# Antibody Fv variants against a RelE/ParE family toxin

The target is a type II toxin-antitoxin system RelE/ParE family toxin from Microbacteriaceae.

Target sequence: MIQTFAENDTERVWQRVHVRKFGPDLQRIANRKLLILDAAETINDLRVPPGNRLEQLQGNRKDQHSIRVNDQWRICFTWTPAGPIDVEITDYH

Starting Fv, numbered sequentially along each chain: VH: EVQLVQSGAEVKKPGASVKVSCKASGYSFRKYQIHWVRQAPGQGLEWIGYIHLSILSTTYRRKFQGRVTMTADTSTSTVYMELSSLRSEDTAVYYCARFDVFLFALAYWGQGTLVTVSS VL: DVQVTQSPSSLSASVGDRVTITCRSSQSLRYSDGTNYLSWYLHKPGKAPQLLIYEGSNRLSGVPDRFSGSGSGTDFTLTISSLQPEDFATYYCQQEFDYQGTFGQGTKVEIK

The predicted pose of the binder on its target:
């Protein structure tokens, strides 16, 4: 279960509230990916579907993981035993 | 193993209400959506709506808005669908189904509950 | 509101036949993540519906190889490459756009 969000816009997408900087298509896909993240019991659950392209981040963020929303956007989070924290929709250009 | 077990068949008169139960086992009850789908005799599958147990929200098809209520009892891992103001057209087999967010589809189904509305 | 329409409404076929069922959506189900949000189900009288295909083309584990899903955007196809006795059933497509689960009207596959 998602424990915390790193930003308000991500939480608004979770709540299915309109976010002006995201298009309707992006918000629907991101909401689905957040549902997957909320439902995961272990980090490895996030390898399905394979389009998630689960990755561990590098450098300063090596404690974080991400899953793909589309070619431009990912969801970043820190995995804990209680669930994901600091969940954030991030532009990966 | 995921299992959904529904309550038994019901016979109702027009204007009454029916409450169908769906008891879940084999997964974390609070994390998922339970959808309800019906099939009237000679007809196709008709989606009714769902309850999202993680955020305690419901979404109903517009046709059923105002007549359907979905609730949950976490102590018994049971979801309920209540349909009021019954008509003969509501005669159908009612299914509960668990939405699998990893597949984005209804992967697990209850056995169905026949509800007959007759005068 | 997203509409999905199946074709044909019914068909007659023999064991061993190749069967093709189509599903057309009123708007594209292919999102910017590249996924098509469409699923296929099999339903027999007296039994619960059974998921066959998710995301347009992914076969659920345990579903026989003779079932395949194809298509993208607005046009999708379920193919049964060699019909078996247990495949006589009604088949449904479903979309999950706009947080609703709209089913097609169904395609009944009957023994010839």
């Amino acid at each position: 279960m998602i424990q915390t969000f790193a930003e308000n816009d991500t939480e608004r997408v979770w709540q299915r509230v309109h976010v002006r900087k995201f298009g309707p298509d992006l918000q629907r896909i991101a909401n689905r990916k957040l549902l997957i993240l909320d439902a995961a019991e272990t980090i490895n659950d996030l390898r399905v579907p394979p389009g998630n392209r689960l990755e561990q981040l590098q450098g300063n963020r090596k404690d974080q993981h991400s899953i793909r929303v589309n070619d431009q956007w990912r969801i970043c989070f820190t995995w804990t035993p209680a669930g994901p924290i600091d969940v954030e929709i991030t532009d990966y250009h | 193993e995921v299992q959904l077990v529904q309550s038994g068949a019901e016979v109702k008169k027009p204007g009454a209400s029916v409450k169908v139960s769906c008891k879940a086992s084999g997964y974390s009850f609070r994390k998922y959506q339970i959808h309800w789908v019906r099939q009237a005799p000679g007809q196709g599958l008709e989606w009714i709506g769902y309850i999202h147990l993680s955020i305690l929200s419901t979404t109903y098809r517009r046709k059923f808005q105002g007549r359907v209520t979905m609730t949950a009892d976490t102590s018994t891992s049971t979801v309920y669908m209540e349909l009021s103001s019954l008509r003969s057209e509501d005669t159908a087999v009612y299914y509960c189904a668990r939405f699998d967010v990893f597949l984005f589809a209804l992967a697990y189904w209850g056995q169905g509950t026949l509800v007959t509305v007759s005068s | 509101d997203v509409q999905v329409t199946q074709s044909p409404s019914s068909l007659s076929a023999s064991v061993g036949d190749r069967v093709t069922i189509t599903c057309r959506s009123s708007q594209s189900l292919r999102y910017s993540d590249g996924t098509n949000y469409l699923s296929w189900y099999l339903h027999k009288p007296g039994k619960a519906p059974q998921l066959l295909i998710y995301e347009g083309s992914n076969r659920l584990s345990g579903v026989p190889d003779r079932f395949s899903g194809s298509g993208s955007g607005t046009d999708f196809t379920l193919t049964i490459s060699s019909l078996q006795p247990e495949d006589f059933a009604t088949y449904y497509c479903q979309q999950e756009f706009d947080y609703q689960g709209t089913f097609g009207q169904g395609t009944k596959v009957e023994i010839k």

All structures and shifts in binding described here are computed predictions, and none has been checked by experiment.

## The light-chain loops

Light-chain Y99F, in CDR-L3, ranks level with the starting design, which remains the incumbent. The tyrosine rests against target Arg16 and Asn31, whereas the phenylalanine lies against target Arg28. The hydroxyl appears dispensable.

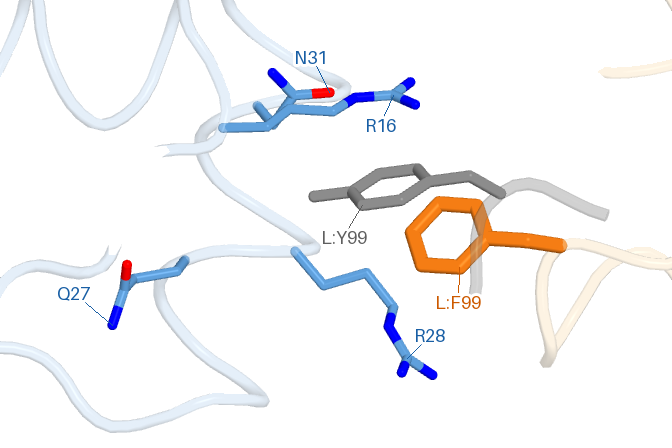
Light-chain Y99F, with the old side chain in gray, the new one in orange, and target Arg16, Gln27, Arg28 and Asn31 in blue. Dashes in these pictures mark polar contacts in a single prediction; some don't hold up in repeat predictions, and the text doesn't count them.

Light-chain S32H, in CDR-L1, ranks worse. Serine hydrogen-bonds to target Asp25 and Asn70, and its backbone also bonds to Asp25. Histidine only grazes target Asp25 and Ile29, and neighboring light-chain Asp33 loses contact with that isoleucine. The ring is probably too bulky to preserve the close polar fit of serine.

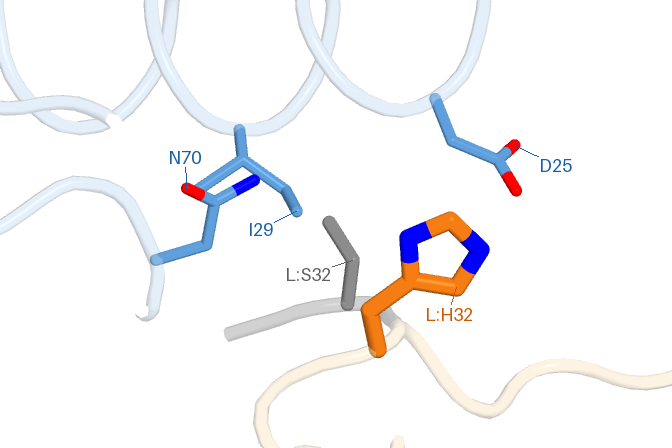
Light-chain S32H beside target Asp25, Ile29 and Asn70.

Light-chain Y99W leaves the ranking essentially unchanged. Tryptophan keeps the contacts with target Arg16 and Asn31 and also reaches Arg28, while heavy-chain Phe102 parts from target Asp45. The broader ring brings no net predicted gain.

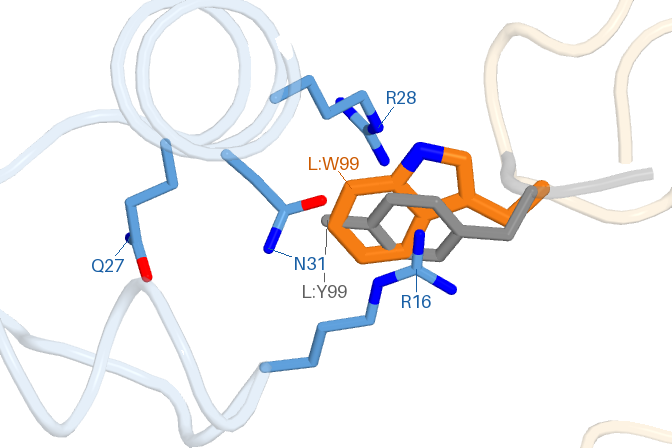
Light-chain Y99W with target Arg16, Gln27, Arg28 and Asn31.

## CDR-H3 and the target helix

With heavy-chain F102R, the design ranks worse. Phenylalanine covers target Ile36, Ala39, Ala40 and Asp45, a largely nonpolar patch. Arginine merely brushes target Arg32, Ile36, Asp45, Val48 and Pro49, forming no salt bridge with the aspartate. It likely gives up hydrophobic contact without finding a partner for its charge.

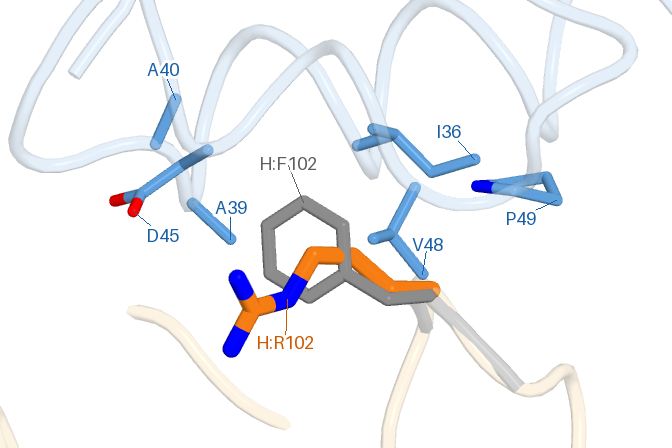
Heavy-chain F102R among target Ile36, Ala39, Ala40, Asp45, Val48 and Pro49.

Heavy-chain F104T ranks about the same as the incumbent. A ring lying against target Arg32 gives way to a hydrogen bond with that residue, and light-chain Glu96 gains a salt bridge to target Arg28. These polar interactions may offset the loss of the ring.

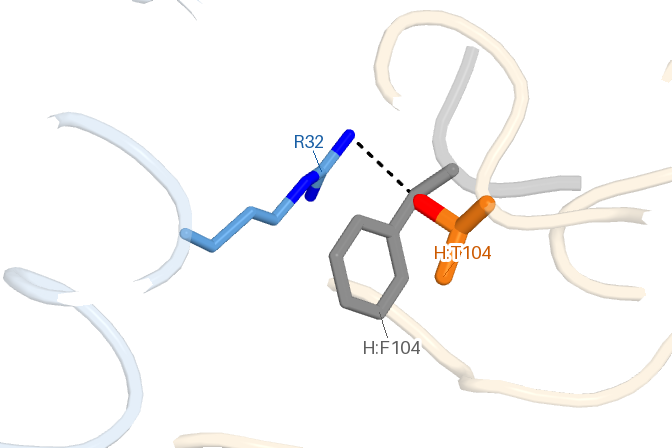
Heavy-chain F104T next to target Arg32.

## The flanks at CDR-L1 and CDR-H1

The light-chain D33V variant ties with the incumbent. Aspartate touches target Ile29 and Asn70 and makes a backbone hydrogen bond to target Arg68, while valine holds no lasting contact. On the heavy chain, His52 gains contact with target Trp14 and Phe102 loses target Asp45. The aspartate's contacts seem either minor or readily compensated.

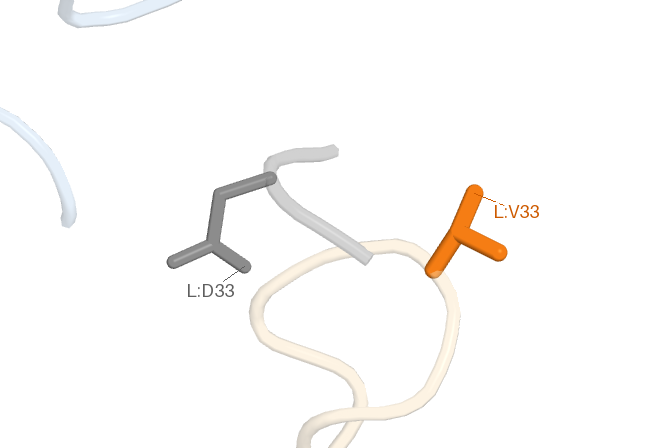
Light-chain D33V, with the old binder laid onto the new pose and no target residue near enough to draw.

Heavy-chain K31E makes no appreciable difference to the ranking. Lysine leans on target Ala39, but glutamate finds no stable partner, and heavy-chain Phe102 again loses target Asp45. Tolerance of a charge reversal suggests that the positive charge matters little here.

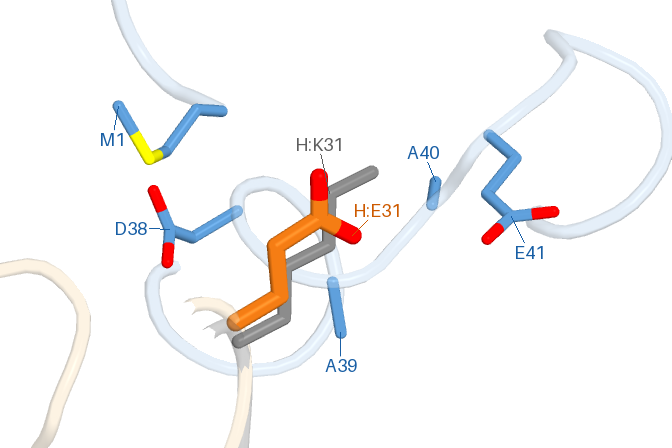
Heavy-chain K31E near target Met1, Asp38, Ala39, Ala40 and Glu41.

## Along the helix from target Arg32 to Ala39

Heavy-chain F104Y ranks better and becomes the incumbent. Both rings lie against target Arg32, and the new interaction appears elsewhere, as a hydrogen bond from heavy-chain Lys31 to the backbone of target Ala39. Tyrosine may suit the polar surroundings of an arginine while retaining an aromatic face, although no contact of its hydroxyl explains the gain.

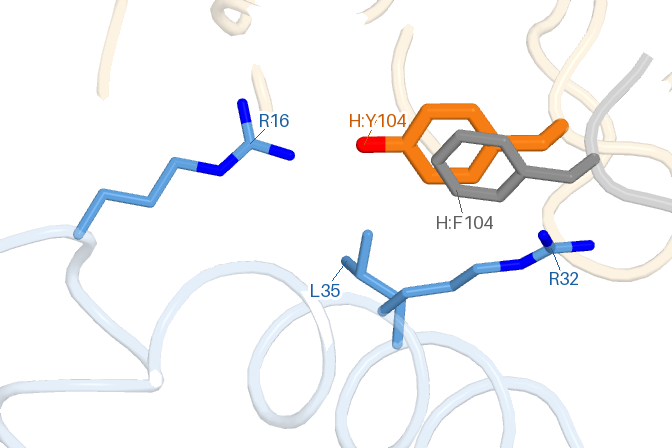
Heavy-chain F104Y with target Arg16, Arg32 and Leu35.

On this new background, heavy-chain K31G ranks about the same. Lysine now touches target Met1 and Ala39 and hydrogen-bonds to the backbone of Ala39 and Ala40; glycine only skims target Asp38 and Ala39. Heavy-chain Ile55 loses target Trp14, but light-chain Tyr31 reaches target Asp25, and backbone hydrogen bonds form from heavy-chain Val101 to target Arg32 and from light-chain Asp33 to target Arg68. The lysine's bonds thus look replaceable.

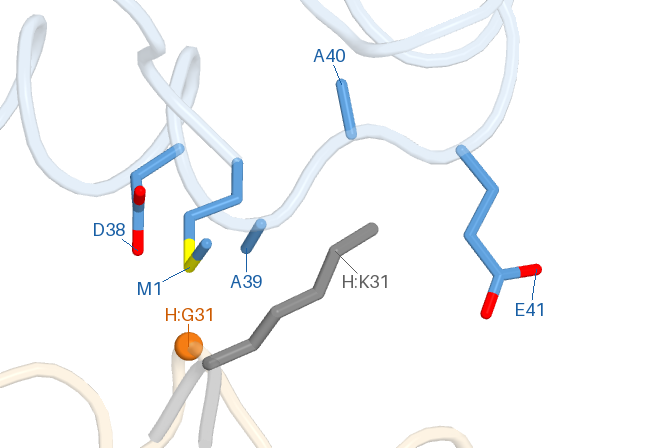
Heavy-chain K31G beside target Met1, Asp38, Ala39, Ala40 and Glu41.

The variant carrying heavy-chain Y104S ranks worse. Serine trades the ring's contact with target Arg32 for a hydrogen bond, and light-chain Glu96 gains a backbone hydrogen bond to target Arg28. Together with the threonine variant, this suggests that a small hydroxyl side chain can match phenylalanine here but falls short of tyrosine.

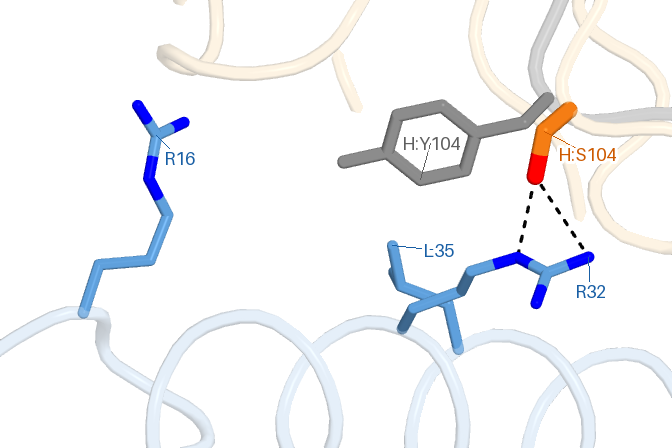
Heavy-chain Y104S with target Arg16, Arg32 and Leu35.

## Around target Arg16, Leu35 and Ile36

Light-chain Y99E holds level with the incumbent. Tyrosine, here resting against target Arg16 and Arg28, gives way to a glutamate that forms a salt bridge with Arg16. On the heavy chain, Val101 gains a backbone bond to target Arg32, Phe102 reaches target Ala40 and Val48, and Lys31 loses its bond to target Ala40. The salt bridge may only repay the lost ring contact and the cost of shedding water.

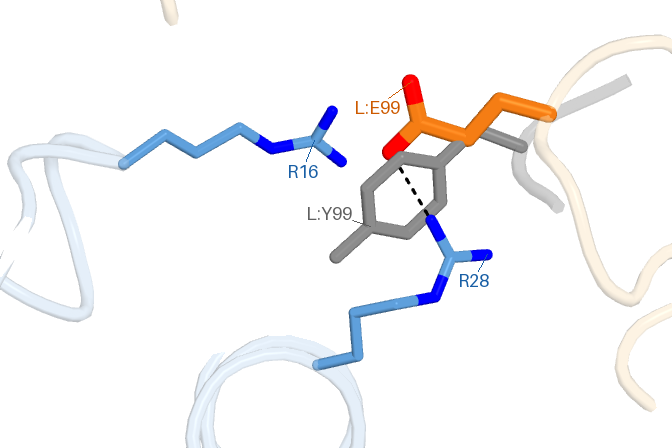
Light-chain Y99E near target Arg16 and Arg28, with the old binder laid onto the new pose.

Heavy-chain F102R, now made alongside Tyr104, ranks worse again. The backbone hydrogen bond to target Arg32 survives, but the contact with target Ile36 disappears. Heavy-chain Lys31 loses its bond to target Ala40 and heavy-chain Tyr32 leaves target Ala39, although heavy-chain Val101 gains a backbone bond to target Arg32. Both arginine variants point to a need for nonpolar contact with target Ile36.

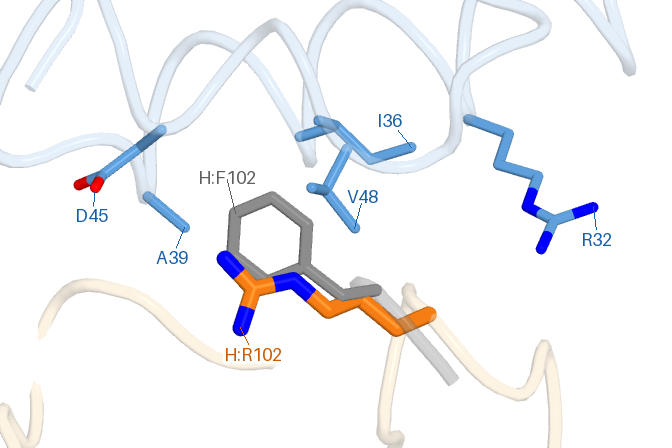
Heavy-chain F102R among target Arg32, Ile36, Ala39, Asp45 and Val48.

The ranking stays about where it is with heavy-chain Q33D. Glutamine lightly brushes target Arg16 and Leu35, and aspartate engages neither, despite the arginine's opposite charge. Heavy-chain Val101 gains contact and a backbone bond with target Arg32, heavy-chain Lys31 loses its bond to target Ala40, and light-chain Tyr31 exchanges target Arg28 for Asp25. The glutamine probably has little to lose.

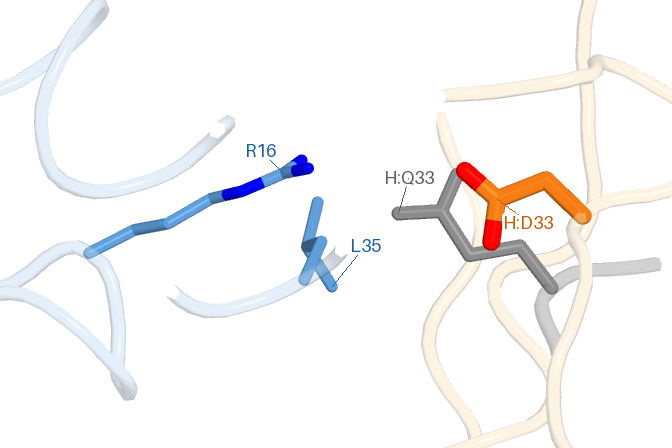
Heavy-chain Q33D near target Arg16 and Leu35.

## CDR-L1 and CDR-H3 on the helix face

Light-chain Y31D ranks better and joins heavy-chain F104Y in the incumbent. Tyrosine lies against target Arg28 and Ile29; aspartate keeps both contacts and adds a salt bridge to Arg28. It also sits against target Asp25, so the attraction presumably outweighs repulsion from that like charge. Other gains may contribute: light-chain Ser32 settles against target Asp25, heavy-chain Phe102 reaches target Pro49, and heavy-chain Val101 makes a backbone bond to target Arg32.

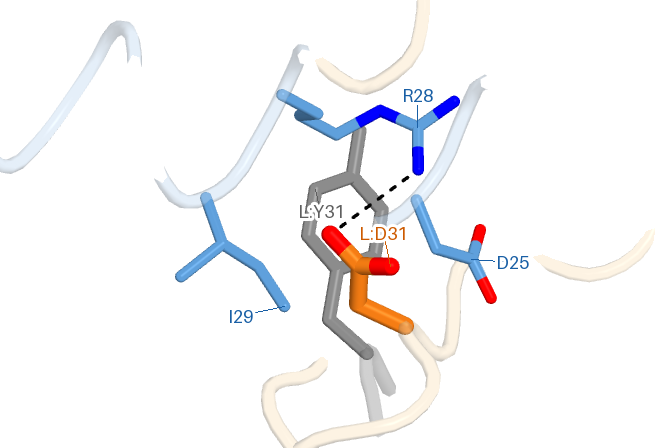
Light-chain Y31D with target Asp25, Arg28 and Ile29.

Heavy-chain F102I also ranks better and is carried forward. Isoleucine retains the backbone bond to target Arg32 and the contact with Ile36 but no longer reaches target Pro49, and heavy-chain Val101 loses its backbone bond to target Arg32. The contacts alone do not explain the improvement. A compact, branched hydrophobic side chain may simply fit the helix more comfortably than a ring.

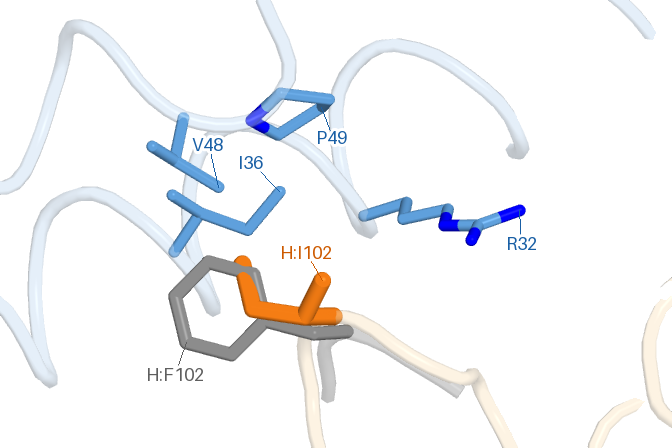
Heavy-chain F102I among target Arg32, Ile36, Val48 and Pro49.

## The CDR-H1 edge

With heavy-chain Q33H, the variant ranks worse. Where glutamine only grazes target Arg16 and Leu35, histidine sits firmly against Leu35. That closer contact does not account for the decline, though burying a rigid, polar ring against leucine could carry a cost.

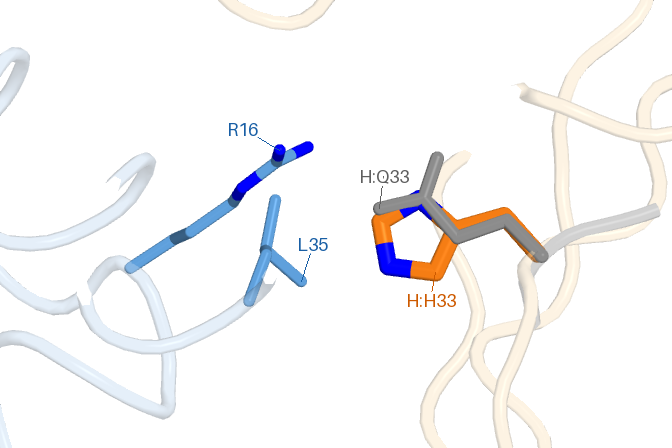
Heavy-chain Q33H beside target Arg16 and Leu35.

Heavy-chain R30K ranks on a par with the incumbent and is not retained. Arginine and lysine both rest against target Met1, so either long, basic side chain appears adequate.

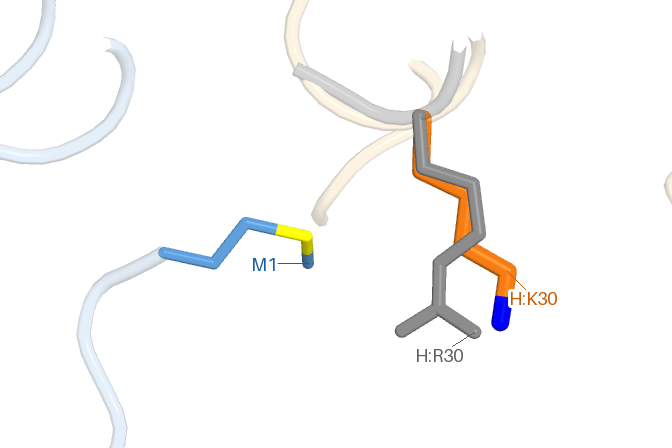
Heavy-chain R30K next to target Met1.

## The whole interface

The best design combines heavy-chain F102I + F104Y with light-chain Y31D. It ranks far better than the start in predicted binding, and its interface is modelled with confidence.

Final Fv: VH: EVQLVQSGAEVKKPGASVKVSCKASGYSFRKYQIHWVRQAPGQGLEWIGYIHLSILSTTYRRKFQGRVTMTADTSTSTVYMELSSLRSEDTAVYYCARFDVILYALAYWGQGTLVTVSS VL: DVQVTQSPSSLSASVGDRVTITCRSSQSLRDSDGTNYLSWYLHKPGKAPQLLIYEGSNRLSGVPDRFSGSGSGTDFTLTISSLQPEDFATYYCQQEFDYQGTFGQGTKVEIK

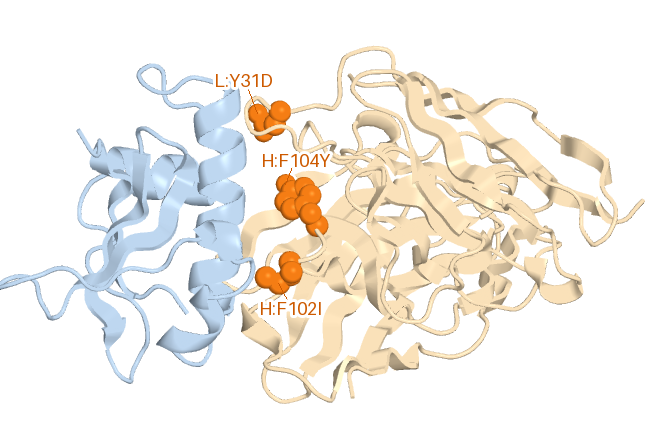
The final complex, with the target in pale blue, the binder in pale orange, and side chains that differ from the start as orange spheres.

The predictions favor a binder that follows the changing chemistry of the target helix. At the charged end, they favor aspartate at light-chain 31 to pair with target Arg28, and a small hydrogen-bonding serine at light-chain 32 for target Asp25. Against target Arg32, tyrosine is the best side chain tried at heavy-chain 104. Over target Ile36, heavy-chain 102 does best as a hydrophobic residue, with isoleucine ahead of phenylalanine.

The final model also pairs light-chain Glu55 with target Arg32, heavy-chain Tyr50 with target Arg16, heavy-chain Ser54 with target Asp38, and heavy-chain Val101 with target Leu35 and Ile36, though no variant tests these positions. Light-chain 33 and 99 and heavy-chain 30 and 31 tolerate the replacements tried without benefiting from them. The predictions disfavor arginine at heavy-chain 102, serine in place of tyrosine at heavy-chain 104, and histidine at either light-chain 32 or heavy-chain 33.